# Fitting an antibody to a Lysobacter pilin

This site on a Lysobacter pilin poses a mixed chemical problem: a binder must cover exposed hydrophobic side chains while giving nearby charges and backbone groups partners to replace water. Our binder is an antibody Fv. All structures and binding effects here are computed, and none is measured.

Target: MRFHGTVLLCLATLSSAAVAADKPATSLSKLYQSYEDAGHSALSMPEYDQAVRFTAVVLEQSTSMADTALTSATDGDGEVEYARLSSEDGKLAALPPGTAFTATCTVGFTSGTEYLNLTDCVVE

Starting design: VH: QVQLVQSGAEVKKPGASVKVSCKAFGYTFTSDSIHWVRQAPGQGLEWVGWIFFQRGDTNYAQKFQGRVTMTRDTSISTAYMELSRLRSDDTAVYYCARGDDYNGLISIWGQGTMVTVSS VL: DIQMTQSPSSVSASVGDRVTIACRASESINKHLNWYQQRPGKAPQLLIYAASNLLSGVPSRFSGSGSGTDFTLTINSLQPEDFATYYCQQELKGLSTFGGGTKLEIK

Backbone model:
């Protein structure tokens, strides 16, 4: 969308996701290293509450205790759960295990877990 | 529905060890953190430590370093806490607690296990 | 380990009162602070995480504030079910410490 000289920033509601999608993707394992460096407390990560674009591989599709879809993700050929991802659309939850994907997610609150919590995910 | 069921009450003499179990029901315990928290009669809460259920990594409060061992058996969805060289001030209810599978915030507690240490 | 000091150790109050409970850390913990409620004979329940975020289902009369070393739990317009013991908990860099607790009693 071109926004040369008009209404655009009334539409700023879309800007964060679009800006994140234009950045080079990091890897999920690199994002997870930031979580380990923060002592398994997402609140201490520089990425906390920020949108991050990354590549990952689906490890498992499941349902939380609150009956919401959760996608467990790893990186490369790994089998270790680095993150749990949630999204409001069904696209992420529909990906089979082993599928490589790129997504932009918000780094959510996570404390004292092996995995990082990633929310508001948009799969490319 | 997820539930944590702990082993029954124990009476021990000073110098002994105790091993408390915490079994998950309602499934999928694999990547969760399991906390252990104790409470002496009429006293406050005291964090003992946690175990990452899948990886087996542990962190213990400094007070318990060298006396506590946390383990798990992933095949039966059970976590364990063993406390050695017991003394009378280890008398407490010992709780296991599980983080939410969404963000790890503690959401489910076991019923507690009373450990009494007396001569 | 980081020490957590709660004050007061107990408070007497009436239904409808506003109560404030303080928690101080021995060093900066940023916002890595949680609040729990424990009713007699029950396991504790989480109320607030990351200093100020109410857990879903917790009444809005509960609020948390603070950063660094000084934190506050406030209960506006006390209800009969609020008479319990309250604990702060820090969780920084893979370790945790509870405060000594504040017992809230009916006057």
């Amino acid at each position: 969308m071109r926004f040369h000289g008009t209404v655009l920033l009334c539409l700023a509601t879309l800007s964060s996701a679009a800006v994140a999608a234009d950045k080079p993707a990091t890897s999920l394992s690199k994002l997870y290293q930031s979580y380990e460096d923060a002592g398994h407390s997402a609140l201490s990560m520089p990425e906390y509450d920020q949108a991050v674009r990354f590549t990952a591989v689906v490890l498992e599709q499941s349902t939380s205790m609150a009956d919401t879809a959760l996608t467990s993700a790893t990186d490369g050929d790994g089998e270790v759960e680095y993150a749990r991802l949630s999204s409001e659309d069904g696209k992420l939850a529909a990906l089979p295990p082993g599928t490589a994907f790129t997504a932009t997610c918000t780094v959510g609150f996570t404390s004292g877990t092996e995995y990082l919590n990633l929310t508001d995910c948009v799969v490319e | 529905q997820v539930q944590l069921v702990q082993s029954g009450a124990e009476v021990k003499k000073p110098g002994a060890s105790v091993k408390v179990s915490c079994k998950a029901f309602g499934y999928t315990f694999t990547s969760d953190s399991i906390h252990w928290v104790r409470q002496a009669p009429g006293q406050g809460l005291e964090w003992v430590g946690w175990i990452f259920f899948q990886r087996g990594d542990t962190n213990y409060a400094q007070k318990f370093q060298g006396r506590v061992t946390m383990t798990r058996d992933t095949s039966i969805s059970t976590a364990y806490m063993e406390l050695s060289r017991l003394r009378s001030d280890d008398t407490a209810v010992y709780y296991c607690a599980r983080g939410d599978d969404y963000n790890g915030l503690i959401s489910i507690w076991g019923q507690g296990t009373m450990v009494t240490v007396s001569s | 380990d980081i020490q957590m000091t709660q004050s007061p150790s107990s408070v007497s109050a009436s239904v409808g009162d506003r109560v404030t409970i303080a928690c101080r850390a021995s060093e900066s913990i940023n916002k890595h602070l949680n609040w729990y409620q424990q009713r007699p004979g029950k396991a504790p329940q989480l109320l607030i995480y990351a200093a100020s975020n109410l857990l879903s289902g917790v009444p809005s009369r509960f609020s948390g504030s603070g950063s660094g070393t000084d934190f506050t739990l406030t209960i506006n317009s006390l209800q009969p079910e609020d008479f319990a013991t309250y604990y702060c908990q820090q969780e920084l860099k893979g370790l945790s410490t509870f405060g000594g607790g504040t017992k809230l009693e009916i006057k």

Binder residues carry HC (heavy chain) or LC (light chain), and unmarked residues are the pilin's. Numbering is sequential along each chain.

## The heavy-chain loops and their light-chain neighbor

In the HC aspartate 101 to lysine variant, predicted recognition of the target is poorer. The aspartate, in CDR-H3, rests against Ser64 and Met65 and hydrogen-bonds to the Met65 backbone. The longer lysine gives up these contacts and reaches Ser62, apparently a poor exchange. HC Arg55 also loses its salt bridge to Glu114.

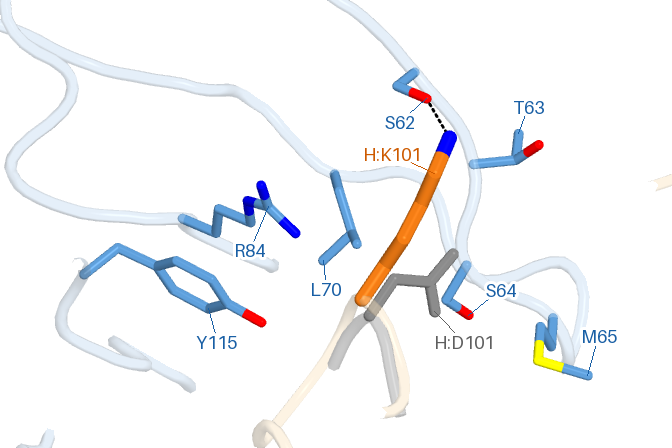
HC aspartate 101 to lysine, with the old side chain gray, the new one orange, and target residues including Ser62, Ser64 and Met65 blue. Only one of the repeated predictions is pictured each time, with dashes for its possible hydrogen bonds; the discussion ignores those that don't recur across predictions.

Following HC aspartate 57 to lysine, the target is expected to be bound better than by the starting design. This CDR-H2 aspartate has no steady partner, whereas lysine forms a salt bridge with Glu36. Complementary charge probably explains the gain, and the mutation is kept.

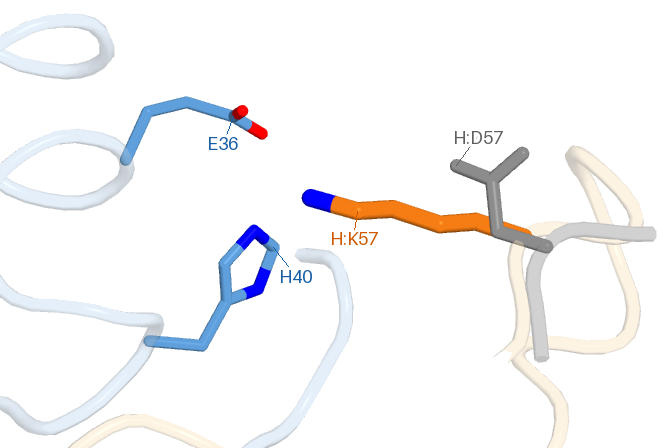
HC aspartate 57 to lysine, with Glu36 and His40.

With HC glycine 104 to asparagine and LC histidine 32 to leucine, modelled binding is far worse. The asparagine adds bulk to CDR-H3 against Thr113. The leucine, in CDR-L1, touches Leu43 and Phe109 but cannot make histidine's hydrogen bonds to Ser41 and Ser44. Either mutation could be responsible.

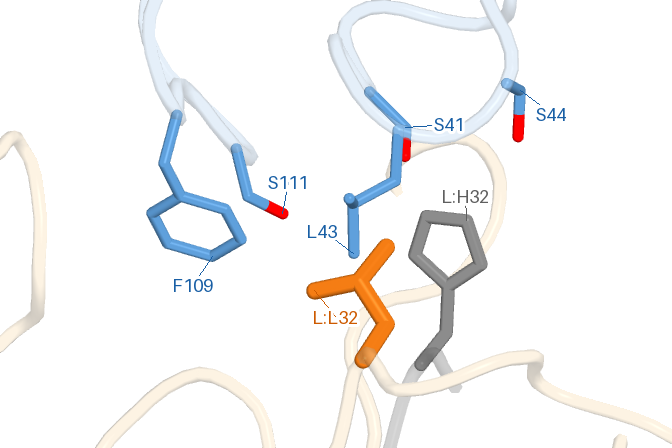
LC histidine 32 to leucine, with Ser41, Leu43, Ser44 and Phe109.

Against the best design so far, HC lysine 57 to aspartate with HC asparagine 103 to tyrosine is predicted to leave binding about the same. The Glu36 salt bridge disappears, while tyrosine preserves asparagine's Phe109 contact and backbone bond to Ser111. The tyrosine may offset the loss, but the contacts do not show how. Neither mutation is kept.

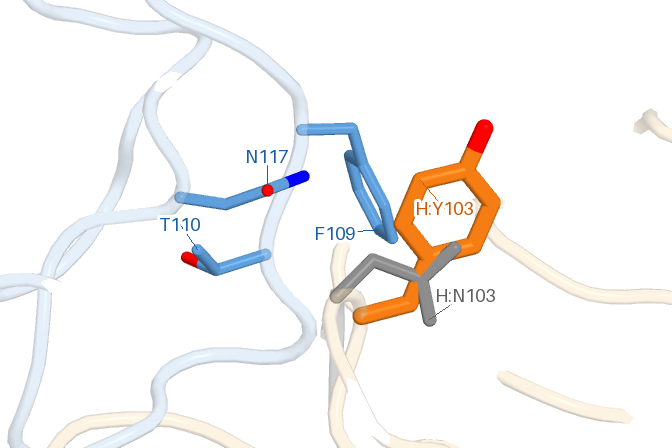
HC asparagine 103 to tyrosine, with Phe109, Thr110 and Asn117.

## Around the pilin loop from Phe109 to Tyr115

The computed effect of HC phenylalanine 52 to glycine on binding is favorable. The CDR-H2 ring lies against His40, Gly112, Thr113 and Glu114, while glycine only grazes Glu114. However, HC Trp50 now contacts Gly112 and bonds to its backbone, and HC Gln54 bonds to the Glu81 backbone. Removing bulk seems to let these neighbors settle, and the glycine is carried forward.

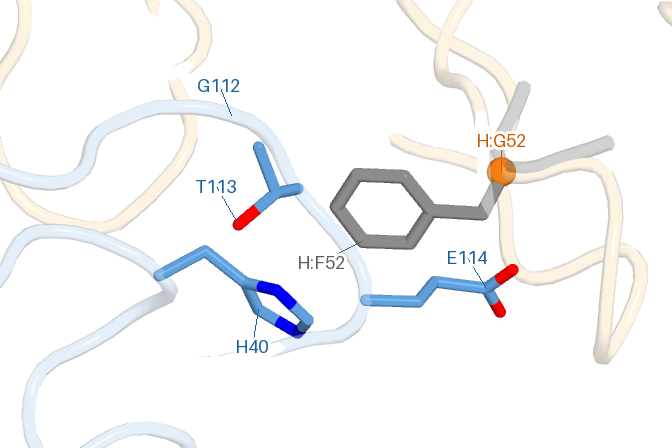
HC phenylalanine 52 to glycine, with His40, Gly112, Thr113 and Glu114.

Carrying HC phenylalanine 53 to proline, the modelled complex appears far less stable than with the best design so far. The phenylalanine's backbone hydrogen bond to Glu114 disappears, plausibly because proline has no amide hydrogen to donate. HC Ser31 also trades its bond to Glu81 for one to Arg84.

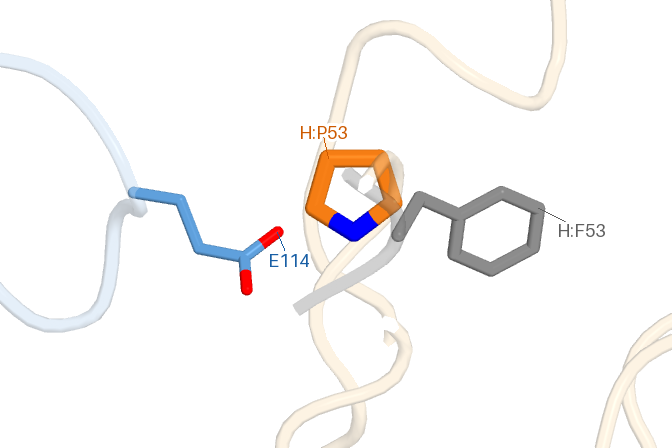
HC phenylalanine 53 to proline, with Glu114.

In the HC glycine 104 to proline variant, predicted recognition is much poorer. Glycine only brushes the pilin loop, while proline presses on Thr110 and Thr113. Three links break elsewhere: HC Trp50 to Gly112, HC Arg55 to Glu114, and HC Asp100 to Tyr115. The rigid ring may shift how the loops meet.

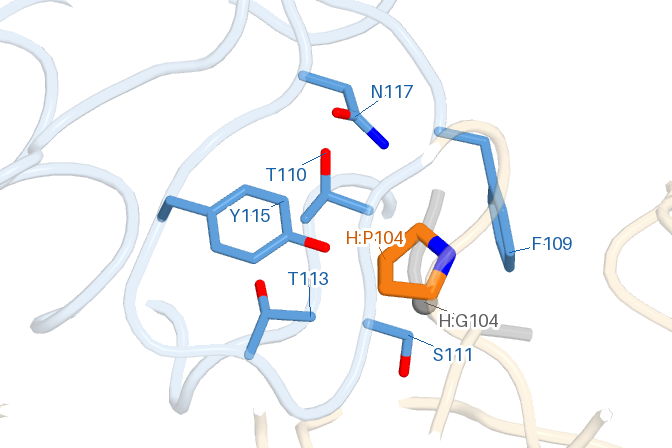
HC glycine 104 to proline, with Thr110, Thr113 and Tyr115.

Following HC serine 33 to glycine and HC tyrosine 102 to aspartate, the target is expected to be bound less well than by the best design so far. CDR-H1 loses the serine's bond to the Gly112 backbone. CDR-H3 loses the tyrosine's packing against Ser64 and Leu70 and its bonds to Thr68, Ala69 and Tyr115, while the aspartate's backbone bonds to Asn117. This variant cannot separate the two effects.

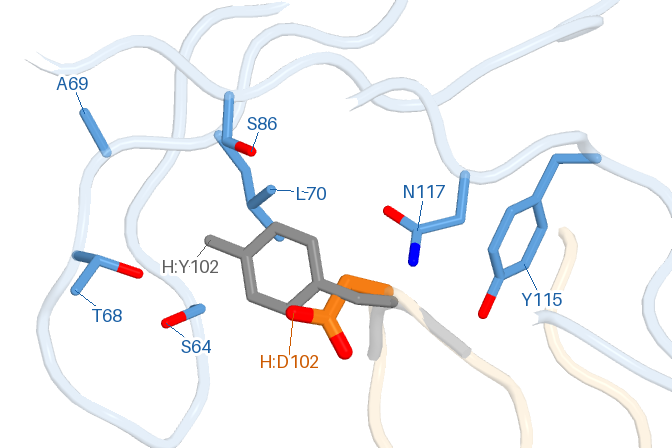
HC tyrosine 102 to aspartate, with Ser64, Thr68, Ala69, Leu70 and Asn117.

With HC glycine 104 to leucine, computed binding is far worse. Leucine scarcely reaches Phe109, and the same three links break as with proline. Asparagine, proline and leucine all appear in variants with large losses, suggesting that this position needs glycine's small size or backbone freedom.

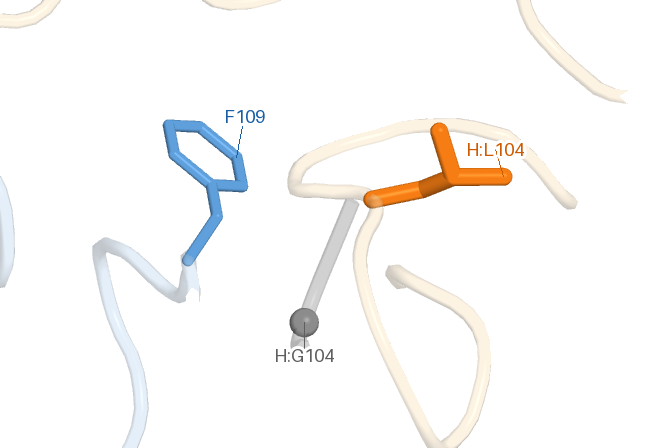
HC glycine 104 to leucine, with Phe109 and the old binder overlaid on the new pose.

## The flanking strands, helix and glutamates

Against the best design so far, HC aspartate 101 to threonine is predicted to make a much poorer binder. Backbone bonds to Arg84 and Tyr115 survive, but the Ser64 and Met65 contacts vanish, as with lysine. Neighboring HC Tyr102 also lets go of Ser64 and Thr68. Aspartate's shape and hydrogen bonding probably help position this stretch.

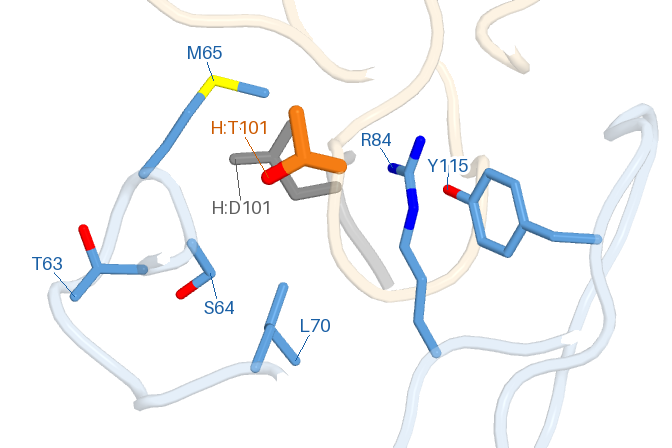
HC aspartate 101 to threonine, with Ser64, Met65, Arg84 and Tyr115.

The predicted effect of LC histidine 32 to tyrosine on binding is detrimental. Tyrosine keeps the Leu43 contact, adds Phe109 and bonds to Tyr48, but like leucine it abandons Ser41 and Ser44. Heavy-chain contacts to Gly112, Glu114 and Ser64 are also lost, so the larger ring may displace the binder.

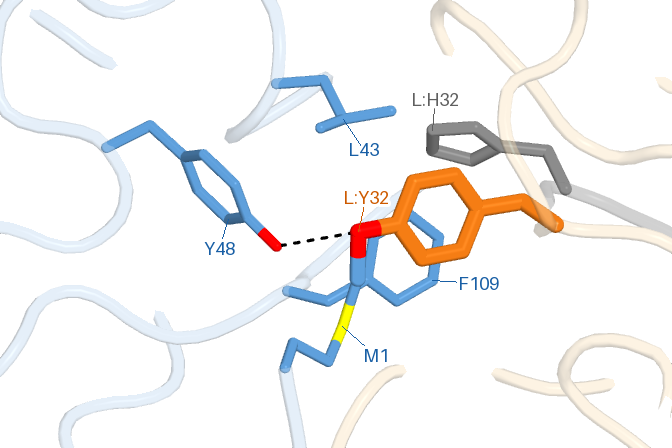
LC histidine 32 to tyrosine, with Leu43, Tyr48, Phe109 and the old binder overlaid on the new pose.

Carrying HC serine 31 to arginine and HC arginine 98 to lysine, the modelled complex appears more stable than with the best design so far. Where serine bonds to Glu81, the new arginine lies against it, forms a salt bridge with Glu60 and bonds through its backbone to Arg84. The lysine keeps the Met65 contact without its predecessor's close approach to positively charged Arg84. Added attraction and reduced repulsion may each contribute, and both mutations are kept.

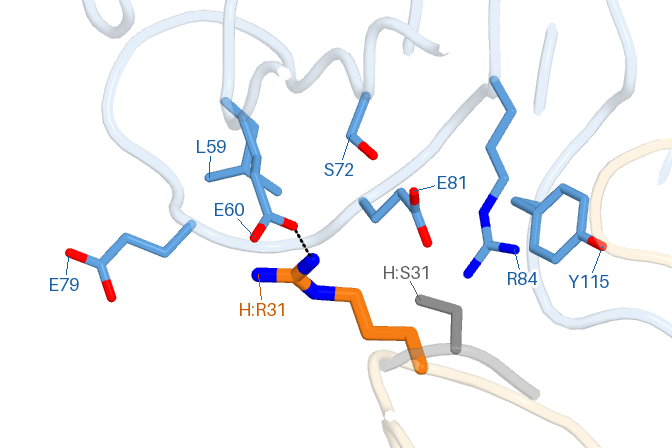
HC serine 31 to arginine, with Glu60, Glu81 and Arg84.

In the HC glutamine 54 to arginine variant, predicted recognition is poorer. Arginine touches Glu81 and bonds to the Glu79 backbone, but forfeits glutamine's hydrogen bonds to Glu81 and Glu114. The added charge forms no salt bridge, and HC Lys57 loses its own to Glu36.

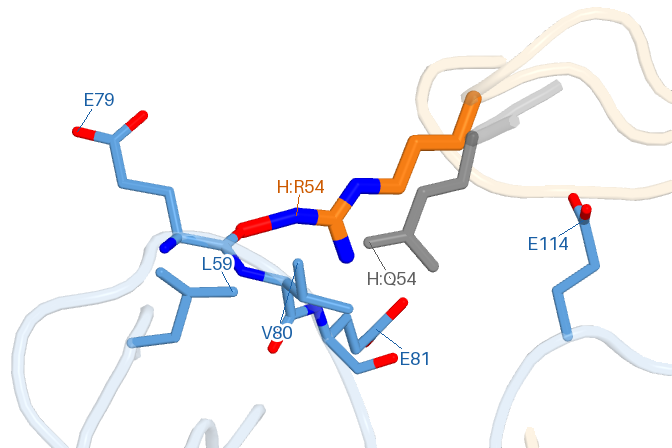
HC glutamine 54 to arginine, with Glu79, Glu81 and Glu114.

Following HC tyrosine 102 to aspartate alone, the target is expected to be bound about as well as by the best design so far. Only the backbone bond to Tyr115 remains here, so the contacts do not explain this tolerance. The result points toward HC serine 33 to glycine as the cause of the earlier paired loss, although the background differs. Tyrosine stays.

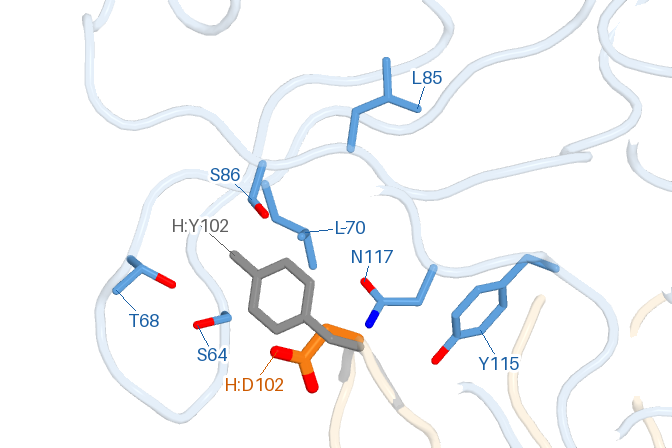
HC tyrosine 102 to aspartate, with Ser64, Thr68, Leu70, Ser86 and Tyr115.

With HC aspartate 32 to glutamine, computed binding is worse. By now this CDR-H1 aspartate only skims Arg84 and Glu114, and glutamine has no steady partner. The cost seems indirect: HC Asp101 pairs with Arg84 and loses its Ser64 contact and Met65 hydrogen bond, while HC Lys98 leaves Met65.

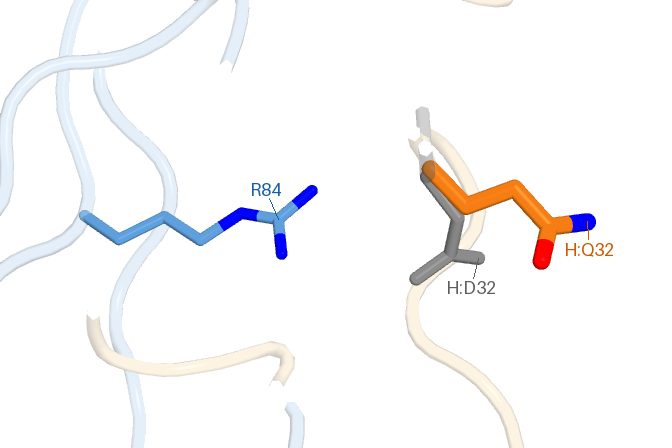
HC aspartate 32 to glutamine, with Arg84.

## The whole interface

The best design overall combines HC serine 31 to arginine, HC phenylalanine 52 to glycine, HC aspartate 57 to lysine and HC arginine 98 to lysine. It is predicted to bind far better than the start, with a confidently modelled interface.

Final design: VH: QVQLVQSGAEVKKPGASVKVSCKAFGYTFTRDSIHWVRQAPGQGLEWVGWIGFQRGKTNYAQKFQGRVTMTRDTSISTAYMELSRLRSDDTAVYYCAKGDDYNGLISIWGQGTMVTVSS VL: DIQMTQSPSSVSASVGDRVTIACRASESINKHLNWYQQRPGKAPQLLIYAASNLLSGVPSRFSGSGSGTDFTLTINSLQPEDFATYYCQQELKGLSTFGGGTKLEIK

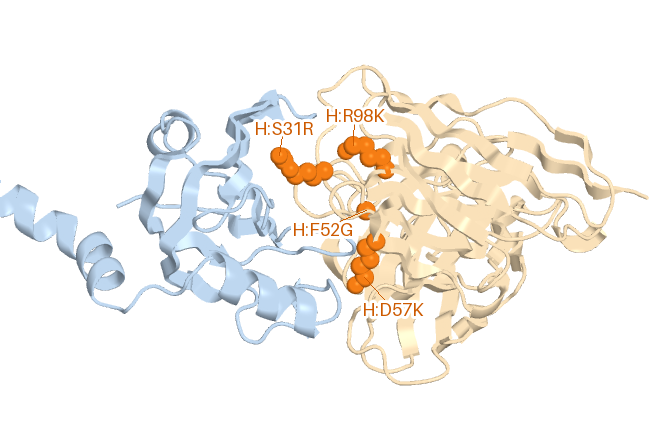
The final complex, with the target pale blue, the binder pale orange and side chains that differ from the start as orange spheres.

The predictions favor positive side chains that reach particular glutamates: HC Lys57 for Glu36, and HC Arg31 for Glu60, the latter tested only together with HC Lys98. Beside the pilin loop they favor glycine at HC 52 and HC 104, with HC Trp50, HC Arg55 and probably HC Ser33 holding Gly112 and Glu114. They also favor the hydrogen bonding of HC Asp101, HC Gln54 and LC His32, and keeping HC Asp32. Met65 and Phe109 stay covered, while HC 102 tolerates losing its ring.

They disfavor bulk at HC 104, proline at HC 53, and mutations that trade established hydrogen bonds for extra packing or an unpaired charge.